# Side-chain replacements in a minibinder against FdhD

How does a small protein cover a surface where greasy side chains lie among charges and exposed backbone? Apolar patches favor close packing, while polar groups that lose their water need new partners. This site on FdhD, a protein sequence from ecological metagenomes, poses both problems across helices, loops and a strand edge.

Target sequence: MTELLNGRQKIYASTGGLHAAALIDTGGSLQFLREDVGRHNAVDKVVGAALMAGKLPLSGWTLVVSGRVGYEIAQKAVAAGISALVGVSAPTSLAVELAREFGLTLLAFARGGVANQYAPVTDGSSQEVDE

Starting minibinder, 84 residues: QPPSLPRRVSIDDAIKRIPADGLANIDRRAELFKKWMPDLEKAEIEEAEEEGGEDIDEFKEEMERRAKLTEKRWEEIRRRQRRQ

The two are predicted to dock like this:
């Protein structure tokens, strides 16, 4: 799990082949956490919990996922009204394109409180390589 | 193909820069929610059945009320953005 999923304790990898999905509110507090063997199902579970609590749309909220950030995961984040999506692993190019299209902040390769920012595009750069 | 290496940033700092009420593409987001809702409902019913076999009909009715509330909130956000 990332530091966000474990609070201020230690960063751990996902355990036992389970994927985790967590929802962080606008104040930075973890409100919902669900696990599943399928990364898409973990997202469905955690958003479903927020729906039943009357929290959707999740404007200003952050979704954290332990697996790869594919197109469908990014699409679900958008559909839930989420403002930021943070993944421990890699995003796909289609997920990056979707995030930029919808103004979804996309951070990936999250470790130790830092991540790569794929959306929005960084200042003064159109996705160019560093020099 | 992903773009070249993006900038590494503090996650906390990046999240702090997100406006609380600044969602883009409200109409398209709401449409995607509607398409997703049947699958989301199925997943939640399966969870409820595993946890104790609660009254499924009442659970579905509550989910529909929550979905309608969500659609109202999308409309409220849309109206607010049009005035700005």
């Amino acid at each position: 799990m990332t530091e966000l999923l474990n609070g201020r304790q230690k960063i751990y990898a996902s355990t036992g082949g389970l994927h985790a999905a967590a929802l962080i509110d606008t104040g930075g507090s973890l409100q919902f956490l669900r696990e599943d063997v399928g990364r898409h199902n973990a997202v469905d579970k955690v958003v479903g919990a927020a729906l039943m609590a009357g929290k959707l749309p999740l404007s200003g909220w952050t979704l954290v996922v332990s697996g790869r950030v594919g197109y469908e995961i990014a699409q679900k984040a958008v559909a839930a009204g989420i403002s930021a999506l943070v993944g421990v692993s890699a995003p796909t190019s289609l997920a990056v394109e979707l995030a930029r299209e919808f103004g979804l902040t996309l951070l990936a390769f999250a470790r130790g409180g830092v991540a790569n920012q794929y959306a929005p595009v960084t200042d003064g750069s159109s996705q160019e390589v560093d020099e | 193909q992903p773009p070249s290496l993006p900038r590494r940033v503090s996650i906390d700092d990046a999240i702090k820069r997100i406006p609380a009420d600044g969602l883009a593409n409200i109409d398209r987001r709401a449409e995607l929610f509607k398409k997703w809702m049947p699958d989301l409902e199925k997943a939640e019913i399966e969870e409820a059945e595993e946890e104790g076999g609660e009254d499924i009909d009442e659970f579905k009715e509550e989910m529909e009320r929550r979905a309608k509330l969500t659609e109202k909130r999308w409309e409220e956000i849309r109206r607010r953005q049009r005035r700005q």

All structures and binding outcomes here are computed predictions, not measurements. The binder meets the target with a short strand, three helices and their loops. Each trial makes several replacements in the working design, the best one so far, and is compared with it.

## L5F/I11L/L23Q/E44R

Would swapping the working design for L5F/I11L/L23Q/E44R improve predicted binding? No, it is a lateral change.

On the binder's first helix, Leu11 keeps isoleucine's contacts around the target's Leu107 and Val114. Loop residue Gln23 adds hydrogen bonds to the target's Ser59 and Gly81 backbone, but binder Arg44 brings a positive charge near the target's Arg34, so gain and cost may cancel. Binder position 5 has no lasting contact either way. Nothing is kept.

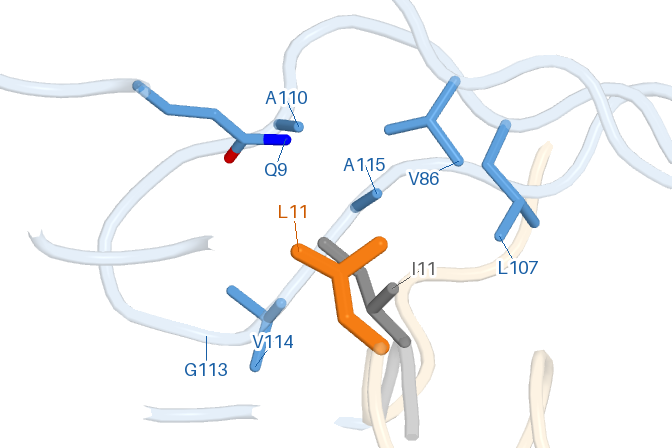
I11L near the target's Val86, Leu107 and Val114, with the old side chain gray, the new one orange and target residues blue. Here and below, any dashes link polar atoms that lie close in one sampled model; the discussion ignores those that don't recur across predictions.

## Q1Y/R73F

The Q1Y/R73F variant is predicted to bind about as well as the working design: true or false? False; it is predicted to bind far worse.

Arg73, on the binder's third helix, hydrogen-bonds to the backbone of the target's Gly54 and Leu56. Phenylalanine still lies against the target's Pro57 but has no donor for that loop. Since binder position 1 stays clear of the target, those lost bonds are the likely cause. Both replacements are dropped.

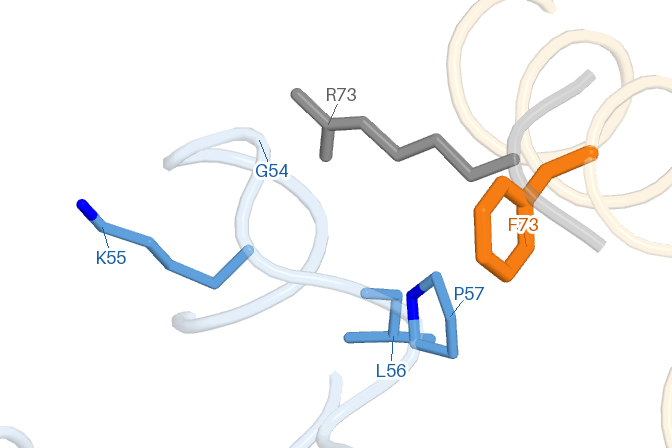
R73F beside the target's Gly54, Leu56 and Pro57.

## P6G/D21A/E47D/R66N

Is P6G/D21A/E47D/R66N expected to bind less well than the working design? No, comparable binding is predicted.

Binder Gly6 only grazes the target's Asn116 and Tyr118, where proline rests, and the shorter Asp47 loses the salt bridge to the target's Lys45. On the third helix, Asn66 preserves arginine's contacts with the target's Leu51 and Met52, including a backbone hydrogen bond. Binder position 21 remains out of contact. The lost interactions seem dispensable, and the working design stands.

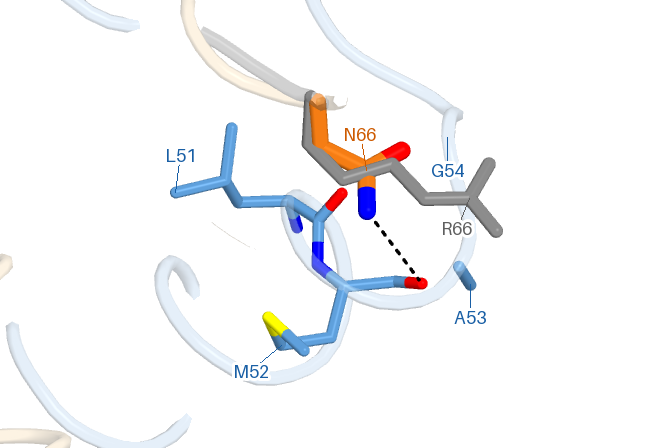
R66N beside the target's Leu51, Met52 and Gly54.

## F59H/R73L

Is predicted binding gained or reduced with F59H/R73L? Reduced, and greatly.

Both sit on the binder's third helix. His59 gives up phenylalanine's contact with the target's Met52. Leu73 cannot hydrogen-bond to the target's loop and settles against its Val47, Leu51 and Leu56 as the whole binder shifts. This again suggests that apolar contact cannot stand in for Arg73, though His59 may share the blame. Neither is kept.

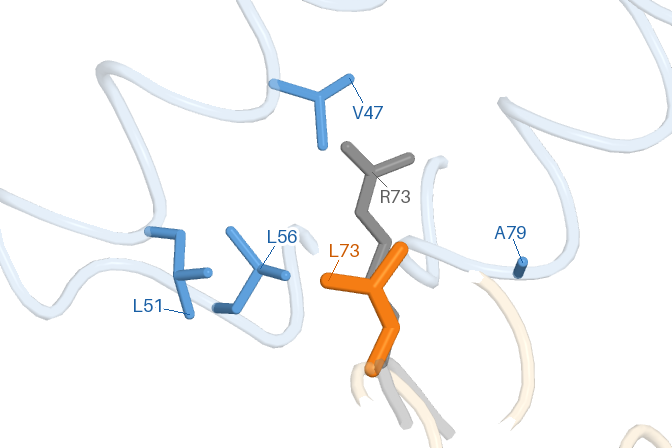
R73L near the target's Val47, Leu51 and Leu56, with the old binder overlaid on the new pose.

## L23F/R28L/L40V/I77V

Should L23F/R28L/L40V/I77V go into affinity maturation? No; it is predicted to undermine binding badly.

On the binder's second helix, Leu28 loses arginine's salt bridge to the target's Glu101, and the shorter Val40 scarcely reaches the helix where leucine covers the target's Asp44, Val47 and Gly48. Either loss could matter. Binder Phe23 keeps leucine's partners, while Val77 gives up only a marginal contact with the target's Pro57. The set is discarded.

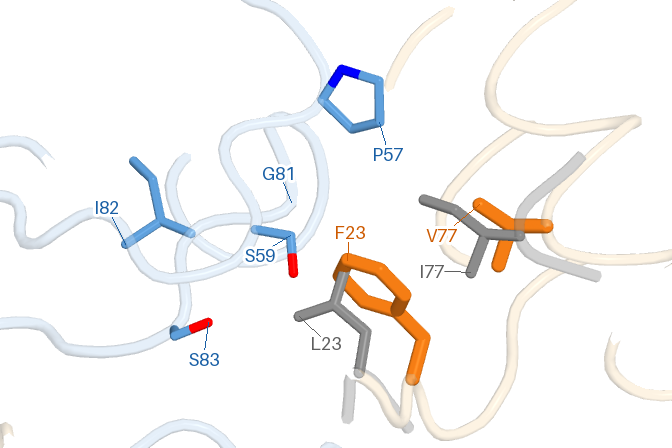
L23F and I77V near the target's Pro57, Ser59 and Gly81.

## R8S/S10V/F33M/W36L

Does predicted binding rise after R8S/S10V/F33M/W36L? No, it falls steeply.

On the binder's strand, Ser8 loses arginine's hydrogen bonds to the target's Phe109, Val114 and Asn116, while position 10 stays peripheral. On the second helix, Met33 keeps contact with the target's Leu56 and adds Ala79, but Leu36 loses tryptophan's hydrogen bond to the target's Asp44 and its contact with Val47. Positions 8 and 36 are both suspects, and nothing is retained.

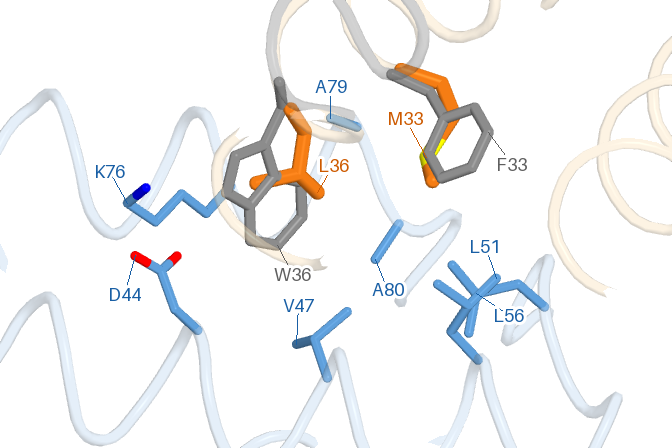
W36L and F33M near the target's Asp44, Val47, Leu56 and Ala79.

## P6L/A14V/I15L/L32Q

Would adopting P6L/A14V/I15L/L32Q improve predicted binding? No, it is a major setback.

The complex cannot be modelled with confidence, so no new contacts explain the result. In the working design, binder Pro6 meets the target's Tyr118, Ala14 its Leu107, Ile15 its Thr62, and Leu32 its Ala79 and Phe102. Crowding by Val14 or a polar Gln32 on an apolar patch are only guesses. The variant is dropped.

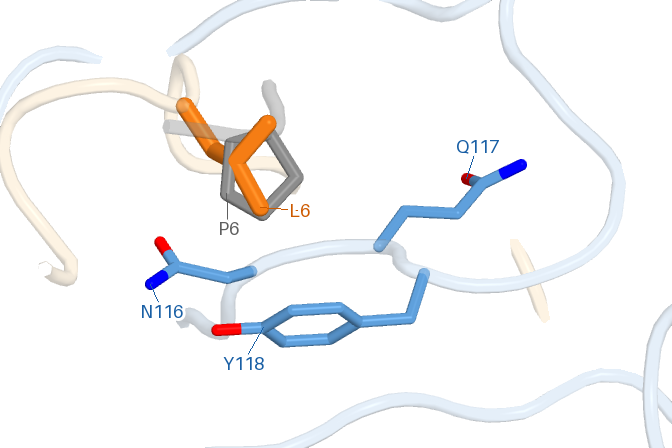
P6L beside the target's Asn116, Gln117 and Tyr118.

## W36Y/R66L

W36Y/R66L leaves predicted binding about equal: true or false? False; the variant is predicted to bind better.

Binder Tyr36 keeps a ring against the target's Val47, Lys76 and Ala79 and, like tryptophan, hydrogen-bonds to its Asp44. Leu66 gives up arginine's backbone hydrogen bond but offers a fully apolar side chain to the target's Leu51 and Met52, plausibly a good match. Binder Asp39 also gains a salt bridge with the target's Lys76, though it nears the like-charged Asp44. Credit cannot be divided, and both replacements enter the working design.

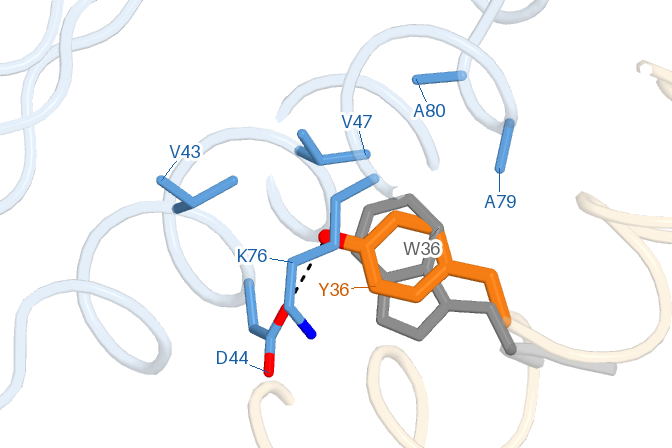
W36Y among the target's Asp44, Val47, Lys76 and Ala79.

## I15L/I18V/E44V/W74Y

Is I15L/I18V/E44V/W74Y expected to bind less well than the working design? No, it is predicted to bind better.

On the binder's third helix, Tyr74 keeps tryptophan's contact with the target's Pro57 and adds hydrogen bonds to the backbone of Ala79 and Gly81. Binder Val44 loses glutamate's bond to the target's Ala49 backbone but removes a charge from beside Gly48 and Met52. Either could help. Binder Leu15 still meets the target's Thr62, and Val18 its Ser83 and Thr105, while binder Glu47 now pairs with the target's Arg34. All four replacements are carried forward.

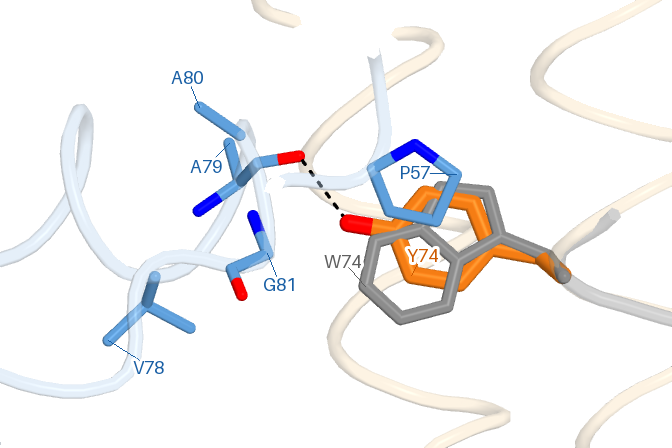
W74Y beside the target's Pro57, Ala79 and Gly81.

## R8H/D39S

Is predicted binding gained or reduced with R8H/D39S? Neither; it is essentially unchanged.

Binder His8 loses arginine's hydrogen bonds and only brushes the target's strand, so those bonds look less important than the structure suggests. Binder Ser39 removes both the attraction to the target's Lys76 and the repulsion from its Asp44, which may balance. The working design stays.

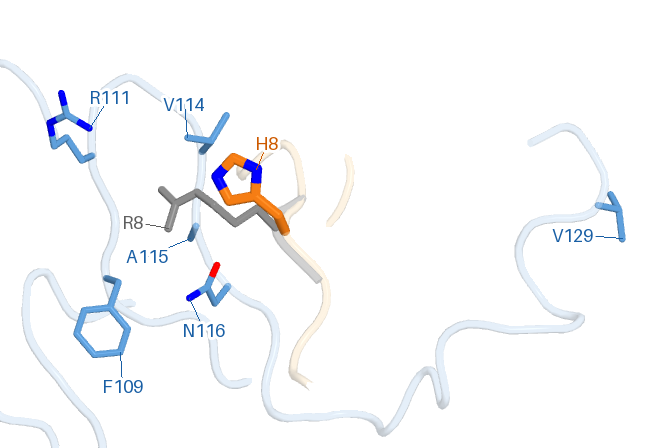
R8H near the target's Phe109, Val114 and Asn116.

## P6R/R8H/P19K/L40I

Should P6R/R8H/P19K/L40I go into affinity maturation? It is optional; predicted binding seems unaffected.

Binder Arg6 and His8 give up close contacts around the target's Asn116, and loop position 19 stays peripheral. Ile40, as large as leucine, loses the target's Asp44 but still covers Val47. Binder Tyr36 switches its hydrogen bond from the target's Asp44 to Gln75, so that partner appears exchangeable. None of these is adopted.

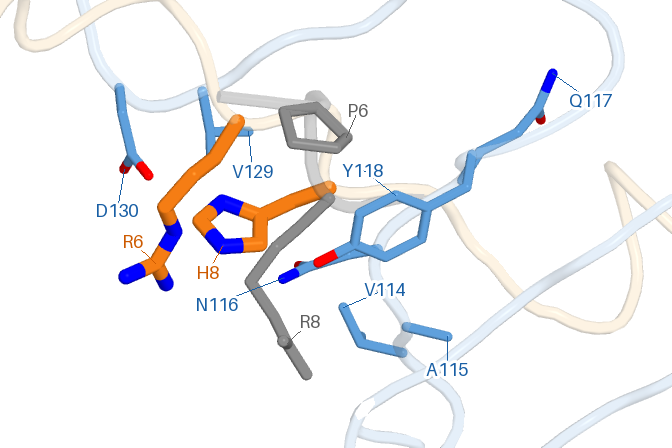
R8H and P6R near the target's Val114, Asn116 and Tyr118.

## R8K/L40S/E47D/E62Y

Does predicted binding rise after R8K/L40S/E47D/E62Y? No, it falls sharply.

Small, polar Ser40 on the binder hardly reaches the target's Val47. Lys8 loses arginine's bonds, but so does the tolerated histidine, which points toward position 40. Binder Asp47 moves its salt bridge from the target's Arg34 to Lys45, and Tyr62 adds a hydrogen bond to the target's Met52 backbone without rescuing the variant. It is set aside.

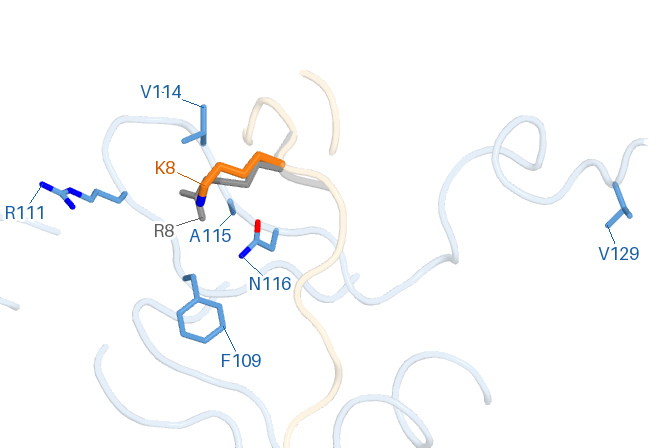
R8K near the target's Phe109, Val114 and Asn116.

## P6R/D13E/L40I/L66K

Would switching to P6R/D13E/L40I/L66K improve predicted binding? No, it is a sideways move.

Binder Lys66 lies against the target's Leu51 and Met52 and restores a backbone hydrogen bond, suggesting that this position need not be purely apolar. Ile40 again covers the target's Val47, Arg6 leaves the target's strand for Glu128 in its tail, and binder position 13 has no stable partner. The working design is unchanged.

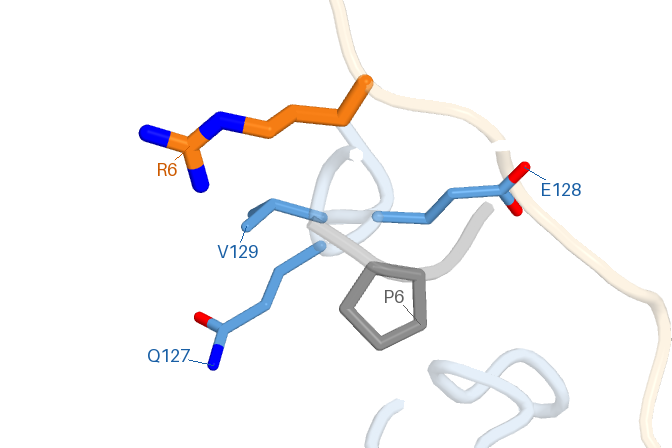
P6R near the target's Gln127, Glu128 and Val129, with the old binder overlaid on the new pose.

## R7L/D21E/L40F/M63S

R7L/D21E/L40F/M63S leaves predicted binding about equal: true or false? True.

Binder Phe40 keeps leucine's contacts with the target's Asp44 and Val47 and reaches Lys76, so there seems to be room for a ring. Leu7 retains the backbone hydrogen bond to the target's Gln117 and adds contacts along its tail, with no evident net benefit. Binder Ser63 still touches the target's Met52, and position 21 remains marginal. Nothing is carried forward.

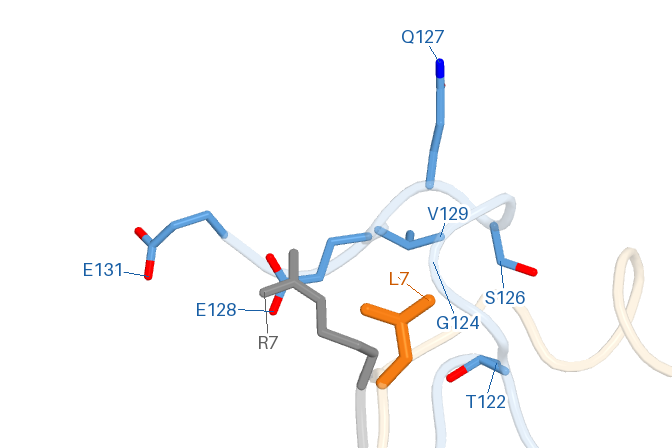
R7L near the target's Thr122, Ser126 and Glu128.

## R7A/D39S

Is R7A/D39S expected to bind less well than the working design? No, similar binding is predicted.

Binder position 7 bonds to the target's Gln117 through its backbone, which alanine does just as arginine does. Binder Ser39 again removes both the favorable and the unfavorable charge pairing, with the target's Lys76 and Asp44. Neither original side chain seems essential, but the working design stays.

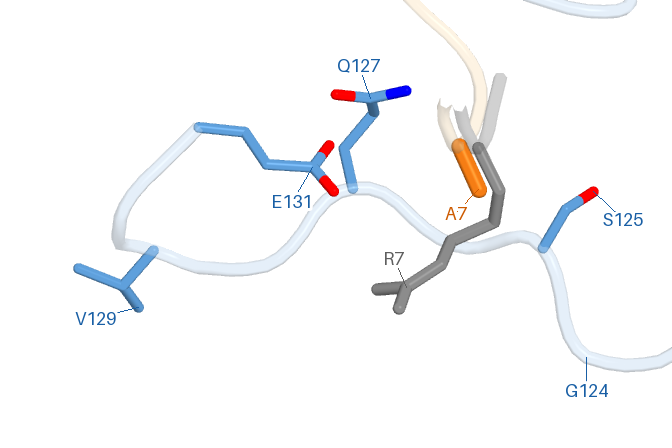
R7A near the target's Ser125, Gln127 and Val129.

## R7A/R8N/D13E/L40I

Is predicted binding gained or reduced with R7A/R8N/D13E/L40I? Neither; it holds about level.

Binder Asn8 makes less contact than arginine but hydrogen-bonds to the target's Asn116 and Ala115 backbone. Ala7 keeps its backbone bond, Glu13 stays off the interface, and Ile40 still covers the target's Val47. The binder's strand apparently tolerates smaller side chains at these positions. The variant is not adopted.

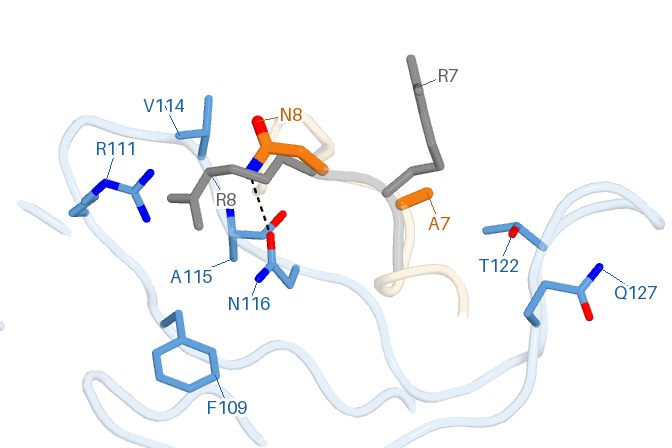
R8N and R7A near the target's Val114, Ala115 and Asn116.

## R8K/A20E/R29Y/L40A

Should R8K/A20E/R29Y/L40A go into affinity maturation? No; it is predicted to weaken binding severely.

On the binder's second helix, Arg29 hydrogen-bonds to the backbone of the target's Val78, Ile82 and Phe102, whereas tyrosine keeps only the Phe102 bond. Ala40 still touches the target's Val47 but offers much less apolar surface. Either could explain the drop. Binder Lys8 again loses arginine's bonds, and Glu20 keeps a backbone bond to the target's Ser59. All are discarded.

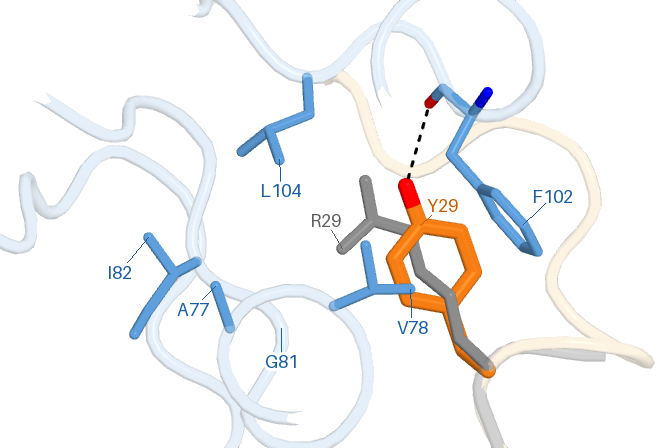
R29Y among the target's Val78, Gly81, Ile82 and Phe102.

## L15Y/R29N/F33Y/R73Y

Does predicted binding rise after L15Y/R29N/F33Y/R73Y? No, it falls a long way.

Binder Asn29 retains only the bond to the target's Val78 backbone. Tyr73, despite its hydroxyl, meets the target's Pro57 without bonding to the Gly54 or Leu56 backbone. Binder Tyr15 and Tyr33 keep their target partners, Thr62 and Leu56 respectively, so losing the two arginines is the likelier cause. The working design stands.

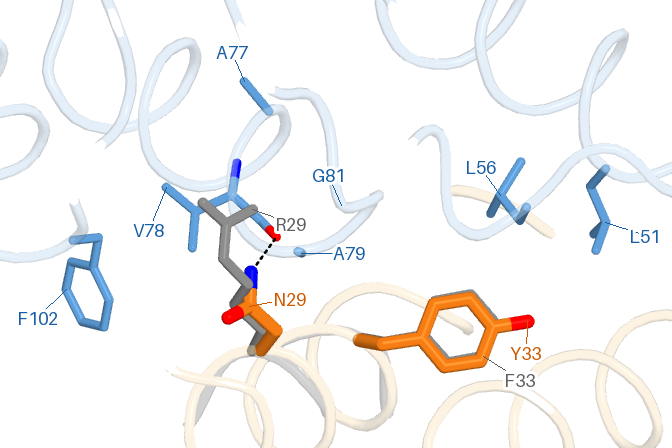
R29N and F33Y near the target's Leu56, Val78 and Phe102.

## P6F/R7Y/F59Y/Y74G

Would trading the working design for P6F/R7Y/F59Y/Y74G improve predicted binding? No, it is a large setback.

Binder Gly74 loses tyrosine's contact with the target's Pro57 and its bonds to the Ala79 and Gly81 backbone, and glycine may also loosen the helix. Tyr59 keeps the target's Met52 and adds Leu51. Binder Phe6 and Tyr7 gain contacts along the target's tail, but the binder changes position and the gains evidently do not compensate. Nothing is kept.

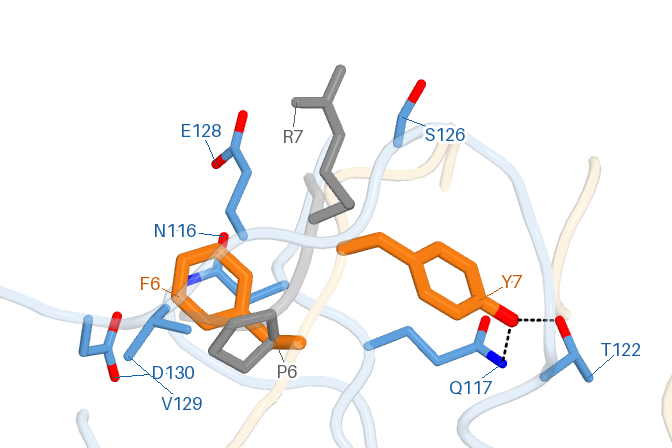
R7Y and P6F near the target's Asn116, Gln117 and Glu128.

## The resulting design

The best design overall carries I15L/I18V/W36Y/E44V/R66L/W74Y. Its interface is modelled with confidence, and it is predicted to bind better than the start.

Final sequence: QPPSLPRRVSIDDALKRVPADGLANIDRRAELFKKYMPDLEKAVIEEAEEEGGEDIDEFKEEMERLAKLTEKRYEEIRRRQRRQ

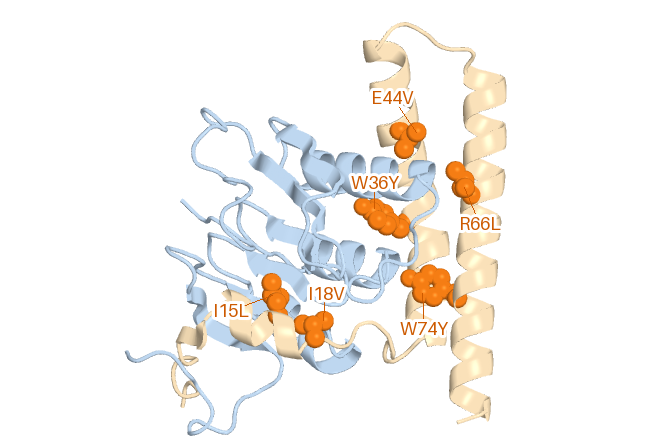
The whole final complex, with the target pale blue, the binder pale orange and side chains that differ from the start as orange spheres.

## What this target wants

The predictions favor long hydrogen-bond donors facing the target's exposed backbone: binder Arg73 for Gly54 and Leu56, and binder Arg29 for Val78, Ile82 and Phe102. Every variant replacing either is predicted to bind far worse, though none changes it alone. They also favor rings with a donor at binder positions 36 and 74, where tyrosine features in the improved designs.

Against the target's Val47, they favor a sizeable apolar residue at binder position 40. Leucine, isoleucine and phenylalanine all serve, while valine, alanine and serine appear only in variants with much weaker predicted binding. Binder Val44, Phe59 and Leu66 cover the patch around the target's Met52, although position 66 also accepts polar side chains.

The binder's strand pairs with the target's through its backbone, and positions 7 and 8 accept some quite different side chains. The predictions give little reason to chase the target's tail or the salt bridges from binder positions 39 and 47. They argue against trading the arginines' backbone bonds for apolar contact, removing the rings at binder positions 36 and 74, or shrinking the side chain at position 40.